Nanobody variants against a Pseudomonas N-acetyltransferase domain-containing protein

A glutamate on a helix, between a pair of glutamines and a second glutamate, marked the site on this N-acetyltransferase domain-containing protein from Pseudomonas. The site also took in the target's N-terminal strand and nearby loops. All structures and binding outcomes below were computed, and none was checked by experiment.

Target sequence: MDELVIRKISALAPQIRELEAQSVADGFRFLTRLIAEWESGANRFDQQGECFLGVFRNGRLIAVGGLSSDPFSEPGVGRLRRVYVARASRGRNVGKALVQQLLELASEHFRVVRLSTDTPEGAAFYLRCGFRPIQDEHATHMKSLVEIT

Starting nanobody sequence: QVQLVETGGGLVQTGGSLRLSCKASGRTSNIYAMGWFRQAPGKERDFVAKINELINSITYADSVKGRFTISRDNASNMVYLLMNNLKPEDTAVYYCAAKQLIIIGGIGTIRVAYWGQGTQVTVSS

Structure prediction before any mutation:
């Protein structure tokens, strides 16, 4: 039985450390920052319109991603943060499904979603998710959201 | 496939209260939003309230704010609509609705909306 389930994460499970270790091996530190901010209470993606989601396959956490307000923008602008897919689960459909779910949720509270990515692979991925590049001090890509009921 | 069943409708006098219930059953994983709509005779189906617990969001139509309360019981897959201070204008068939994300492995995602059969609410003057 293939069970891919996207769930809200309200408490970080120990499995997040496995993803963190993989991300560190890939040269990224943003999951380390996620865990530190969560444990200190500085950012748990818990304000209205915000969320932190996990993708689970048969109970195993294989990807994460967050949606928050954009601290560098006026109200109505959201930000994707902390998006990571486990190496063994990389195919474009897991990451894209997660981002598309985050964007669907974002449309309820935000008119625009922004993000930063520093790698060519990340940039290409977000272009496939419908983002466009921008020139800004605090973001590299954005997507305008269509109001749908 | 998800099945939604509403209960709790009926006849009530102006100023009265009713509580509607909706049970979701079947393949309920990845349901990310549930809510209520209503349709008065000769009118289009109108939004009433929705709850999206993934983003901690509860939304009401302006016409029901302050009178209606939506809530959810996660353990039972139930969503409720508590309707206080009812008015004749609230007379309608009330429908439960849910949105589900279906992930088709290797291919992509489909979003499906489900609707219940409706429950009649009649508010007499």

Numbering ran sequentially along each chain, without an antibody scheme. In the starting model, binder Y32 and R111 met that glutamate, target E104, while binder K50 and N52 met target E108. Each variant was made from the best design so far, called the reference, and compared with it.

Variant 1 combined S to R at position 29 with Y to P at position 32, both in CDR1, and was predicted to bind worse. Binder S29 had made no lasting contact, whereas Y32 had lain against target E104 and hydrogen-bonded to it. Proline cannot donate such a bond, but the variant could not be placed reliably on the target, and the mutations' effects were not separable.

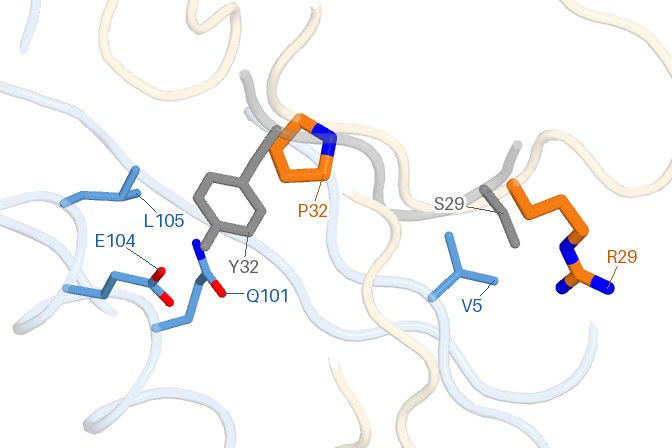
Y to P at position 32 and S to R at position 29 near target V5, E104 and L105, with old side chains gray, new ones orange and target residues blue. Each close-up shows one of several predicted models, with close polar atoms joined by dashes; some don't hold up in repeat predictions, and the text doesn't count them.

Variant 2 carried L to F at position 54 and I to V at position 55 in CDR2, and the modelled interface deteriorated. Binder L54 had rested on target K8 and L105. Binder I55 had shared a backbone hydrogen bond with target G49 and packed against G49, C51, L105 and E108. Enlarging one side chain while shortening its neighbor may have spoiled this fit, although no dependable complex emerged to show it.

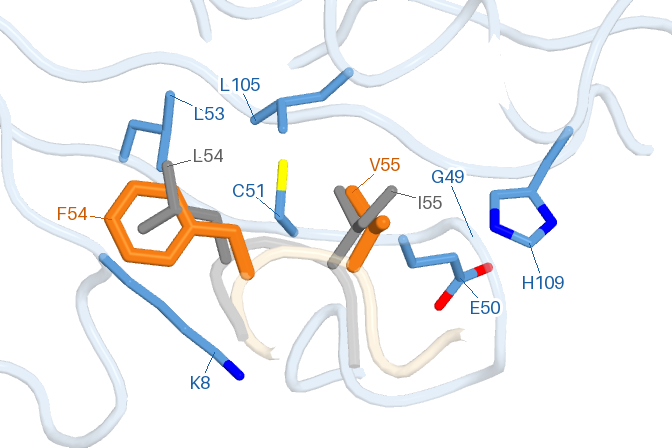
L to F at position 54 and I to V at position 55, with target K8, G49, C51 and L105.

In variant 3, G to P at position 105 in CDR3 improved the modelled interface. The glycine had held no steady contact, but the proline packed against target L4, and binder S29 gained a hydrogen bond to target E3. Added nonpolar surface and a stiffer loop may both have helped. This variant became the reference.

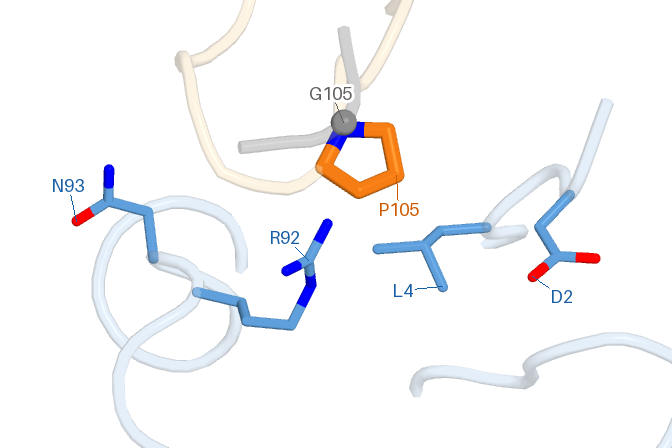
G to P at position 105, with target D2, L4, R92 and N93.

Variant 4, S to T at position 57 in CDR2, was predicted to bind worse. The serine had hydrogen-bonded to target E108, while the threonine only grazed target Q48, G49 and E108. Its extra methyl group may have kept the hydroxyl from facing the carboxylate.

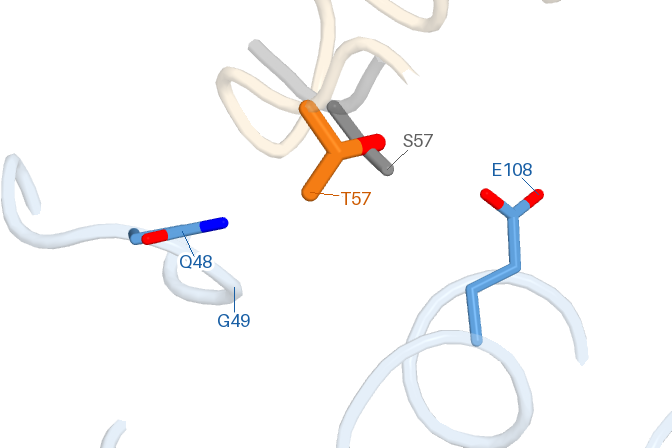
S to T at position 57, with target Q48, G49 and E108.

With Y to R at position 32, variant 5, the modelled interface deteriorated sharply. The tyrosine had packed against target Q101 and E104 and hydrogen-bonded to E104. Arginine might seem a natural partner for a glutamate, yet the binder's placement became uncertain, suggesting that charge did not make up for the lost ring.

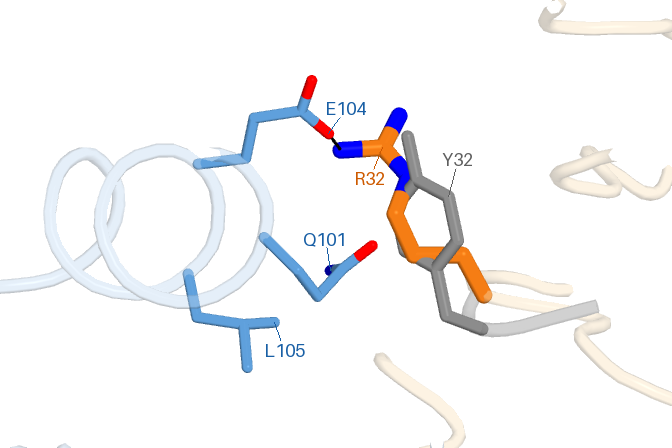
Y to R at position 32, with target Q101, E104 and L105.

Variant 6 introduced P to R at position 105 and was predicted to bind far worse. The proline had lain against target L4. With arginine there was no trustworthy arrangement of the chains, so the contacts could not explain the failure in this background.

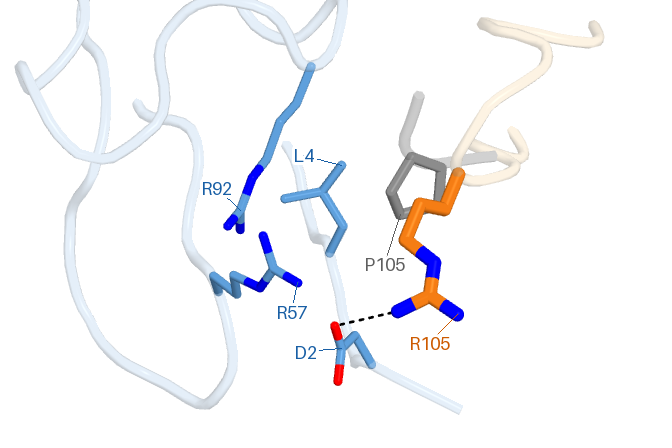
P to R at position 105, with target D2, L4, R57 and R92.

Variant 7 paired Y to T at position 32 with R to K at position 111 in CDR3, and the modelled interface deteriorated greatly. Binder R111 had hydrogen-bonded to target Q101 and the backbone of Q100, and had packed on E104, as had binder Y32. Lysine keeps the charge but lacks arginine's broad hydrogen-bonding group, and threonine lacks tyrosine's reach. No reliable complex was obtained, and this variant alone could not apportion the loss.

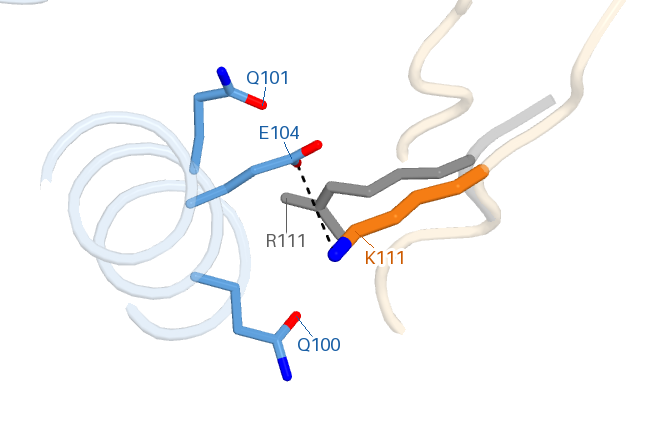
R to K at position 111, with target Q100, Q101 and E104.

Variant 8, with Y to R at position 32 and T to D at position 109 in CDR3, was predicted to bind worse. Binder R32 replaced the tyrosine's packing and hydrogen bond with a salt bridge to target E104, which binder R111 also bridged. Binder T109 had packed on target A97 and hydrogen-bonded to Q100, whereas D109 only brushed A97. Binder L54 shifted from target K8 toward R7 and Q101, and binder K50 lost its salt bridge to target E108. The setback was smaller than with R32 alone, for reasons the contacts left unclear.

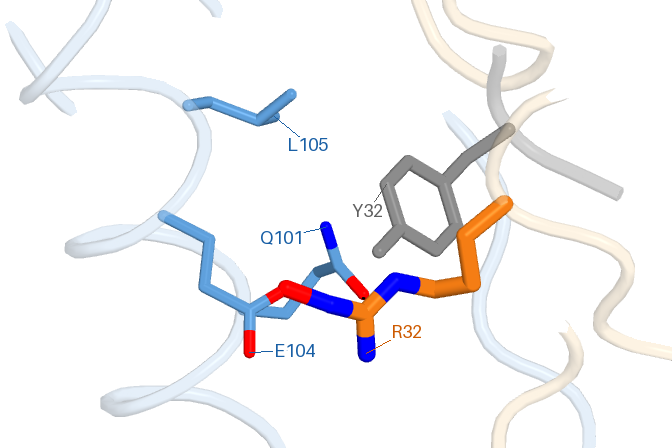
Y to R at position 32, with target Q101, E104 and L105.

N to L at position 30 in CDR1 and T to V at position 59 in CDR2 made up variant 9, which was predicted to bind much worse. Binder N30 had hydrogen-bonded to the backbone of target L4 and I6 and packed on V5, while binder T59 had no persistent contact. Leucine's side chain cannot form those bonds, making position 30 the likelier cause, but the complex was uncertain and the mutations were not separated.

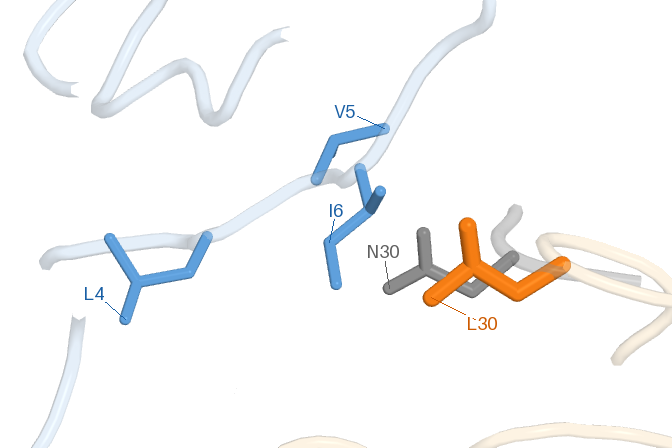
N to L at position 30, with target L4, V5 and I6.

The modelled interface of variant 10, I to P at position 103 in CDR3, deteriorated severely. The isoleucine had packed against target L4 and I6, and its replacement left no credible placement. Proline offers less nonpolar reach and has no backbone NH, either of which could matter beside a strand.

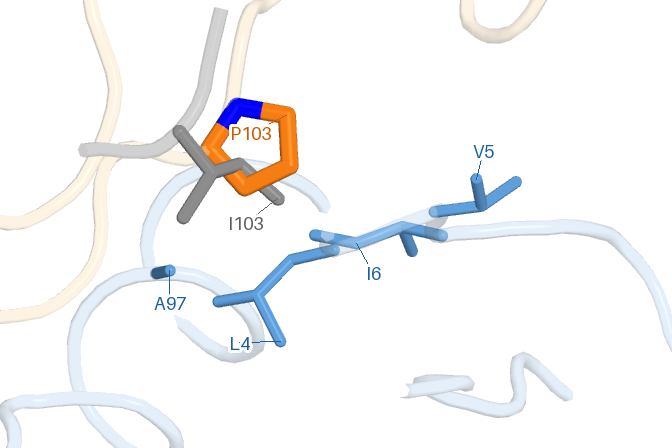
I to P at position 103, with target L4, V5, I6 and A97.

Variant 11, N to T at position 30, was predicted to bind far worse and gave no dependable complex. Asparagine's amide can donate and accept hydrogen bonds at once, which suited the backbone of target L4 and I6. The shorter threonine, although polar, probably could not reproduce that geometry.

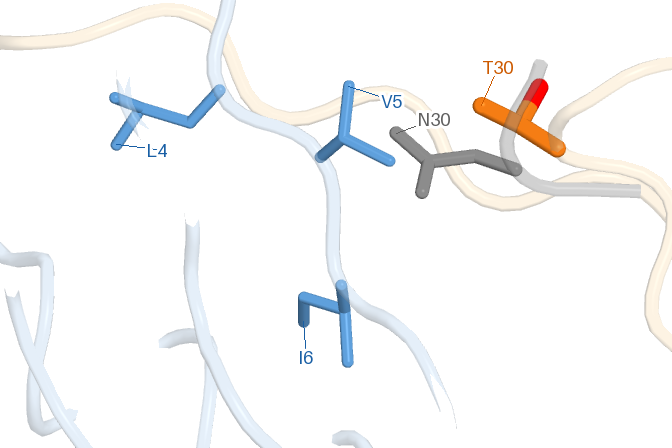
N to T at position 30, with target L4, V5 and I6.

In variant 12, Y to T at position 32 caused the modelled interface to deteriorate. Where tyrosine had engaged target Q101 and E104, threonine scarcely reached Q101. Binder R111 gained a salt bridge to target E104 but lost its hydrogen bonds to Q100 and Q101. The loss was milder than in variant 7, implying that lysine at position 111 had added to the damage there.

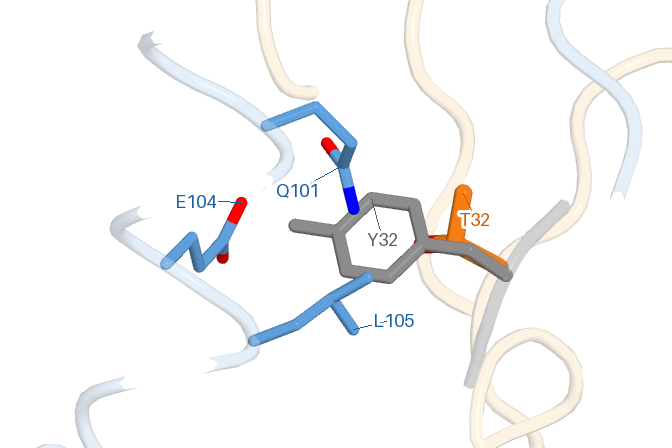
Y to T at position 32, with target Q101, E104 and L105.

Variant 13, I to L at position 55, was predicted to bind better and became the reference. Leucine packed on the same target residues as isoleucine: G49, C51, L105 and E108. Binder L54 gained packing on target R7 and Q101, and binder N56 traded its hydrogen bond to target K8 for packing. Moving the side-chain branch farther from the backbone may have let CDR2 settle more closely.

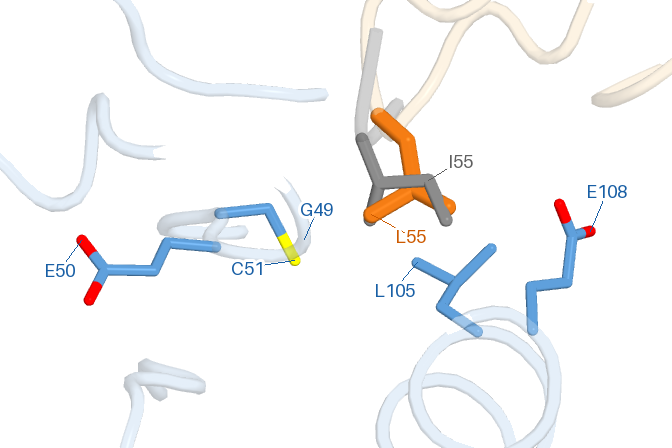
I to L at position 55, with target G49, C51, L105 and E108.

With L to V at position 101 in CDR3, variant 14, the modelled interface improved. The leucine had packed on target I6 and Q101, while valine made only glancing contact with E3 and Q101. However, binder I103 gained a backbone-to-backbone hydrogen bond with target L4 and packing on A97, and binder R27 formed a salt bridge with target E3. Binder S29 lost its bond to E3, and binder T109 let go of target A97 and Q100. The smaller side chain seemed to let CDR3 reseat against the target's N-terminal segment, and it was carried forward.

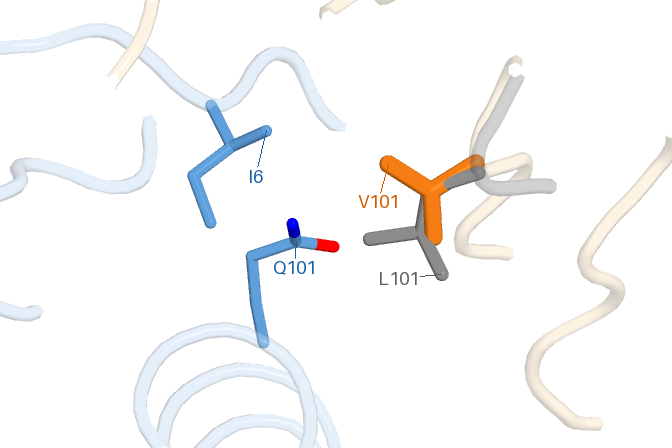
L to V at position 101, with target I6 and Q101.

Variant 15 joined S to L at position 29 with P to R at position 105 and was predicted to bind better. Binder L29 packed on target E3 and V5, which serine had only skimmed. Binder R105 kept the proline's packing on target L4 and R92, extended it to D2 and R57, and formed a salt bridge and a backbone hydrogen bond with D2, despite the nearby positive charges of R57 and R92. The backbones of binder I104 and G108 also bonded to target N93. The same arginine had fared badly in variant 6, so its effect apparently depended on L29, L55, V101 or some combination. Both mutations entered the reference, with neither credited alone.

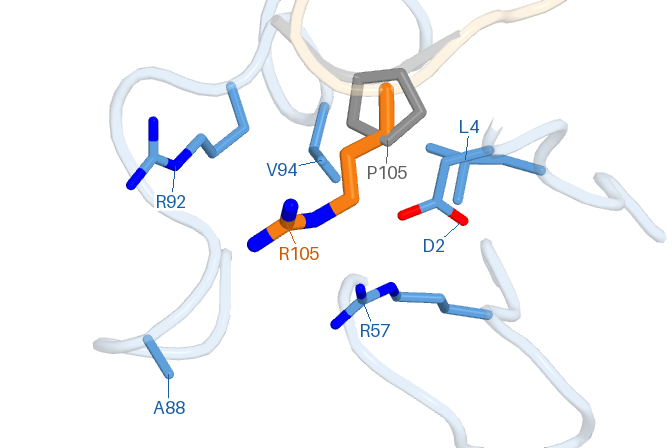
P to R at position 105, with target D2, L4, R57 and R92.

For variant 16, I to L at position 102 in CDR3, the modelled interface deteriorated steeply. The isoleucine had only lightly touched target E3, and leucine made no lasting contact. Binder I103 lost its backbone bond to target L4, and binder I104 came away from target M1 and E3, although binder T109 regained target A97. The isoleucine had probably supported the loop's shape.

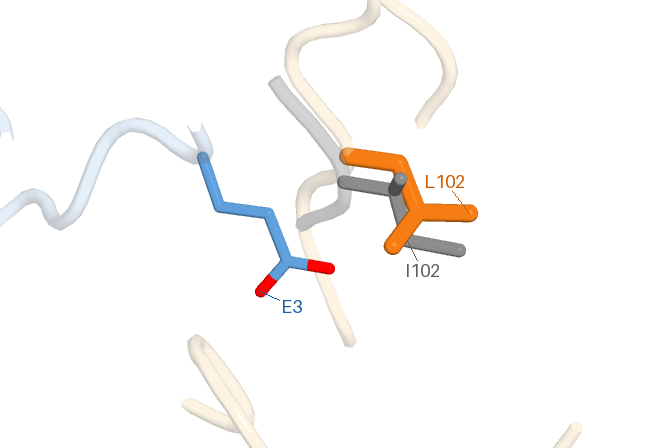
I to L at position 102, with target E3.

Variant 17, Y to H at position 32, was predicted to bind worse. Tyrosine had hydrogen-bonded to target E104 and packed on E104 and L105, whereas histidine bonded to the backbone of target I6. Binder S57 and R111 gained bonds to target E108 and E104, respectively, but binder K50, I104 and R111 lost theirs to target E108, N93 and Q100. The smaller ring apparently could not fill tyrosine's place against the helix.

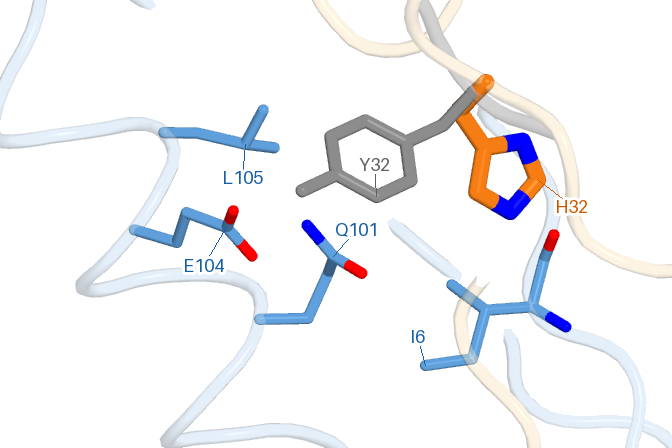
Y to H at position 32, with target I6, Q101, E104 and L105.

The best design was variant 15, which had a confidently modelled interface and was predicted to bind far better than the start. Its net mutations were S to L at position 29, I to L at 55, L to V at 101 and G to R at 105.

Final nanobody sequence: QVQLVETGGGLVQTGGSLRLSCKASGRTLNIYAMGWFRQAPGKERDFVAKINELLNSITYADSVKGRFTISRDNASNMVYLLMNNLKPEDTAVYYCAAKQVIIIRGIGTIRVAYWGQGTQVTVSS

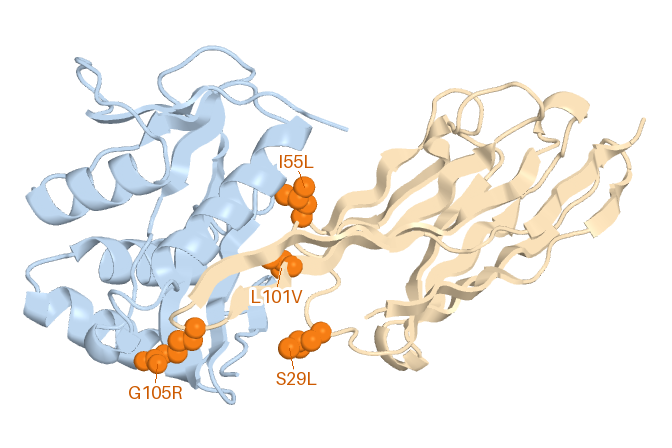
The final complex, with the target pale blue, the binder pale orange and side chains that differ from the start as orange spheres.

Against the target's helix, the predictions favored a tyrosine at binder position 32 for E104, an arginine at 111 for Q100 and Q101, and lysine at 50 and asparagine at 52 for E108, with a serine kept at 57. The patch around target C51 and L105 suited leucines at binder positions 54 and 55. Along the target's N-terminal segment, they favored an asparagine at 30 to bond with the backbone, and an isoleucine at 103 to cover L4 and I6, preceded by a small valine at 101 and an isoleucine at 102. Leucine at 29 and arginine at 105, facing target E3 and D2, were favored as a pair once L55 and V101 were present. The predictions argued against replacing binder Y32 or N30, putting proline at 103, and assuming that conservative mutations at 57, 102 or 111 would be harmless.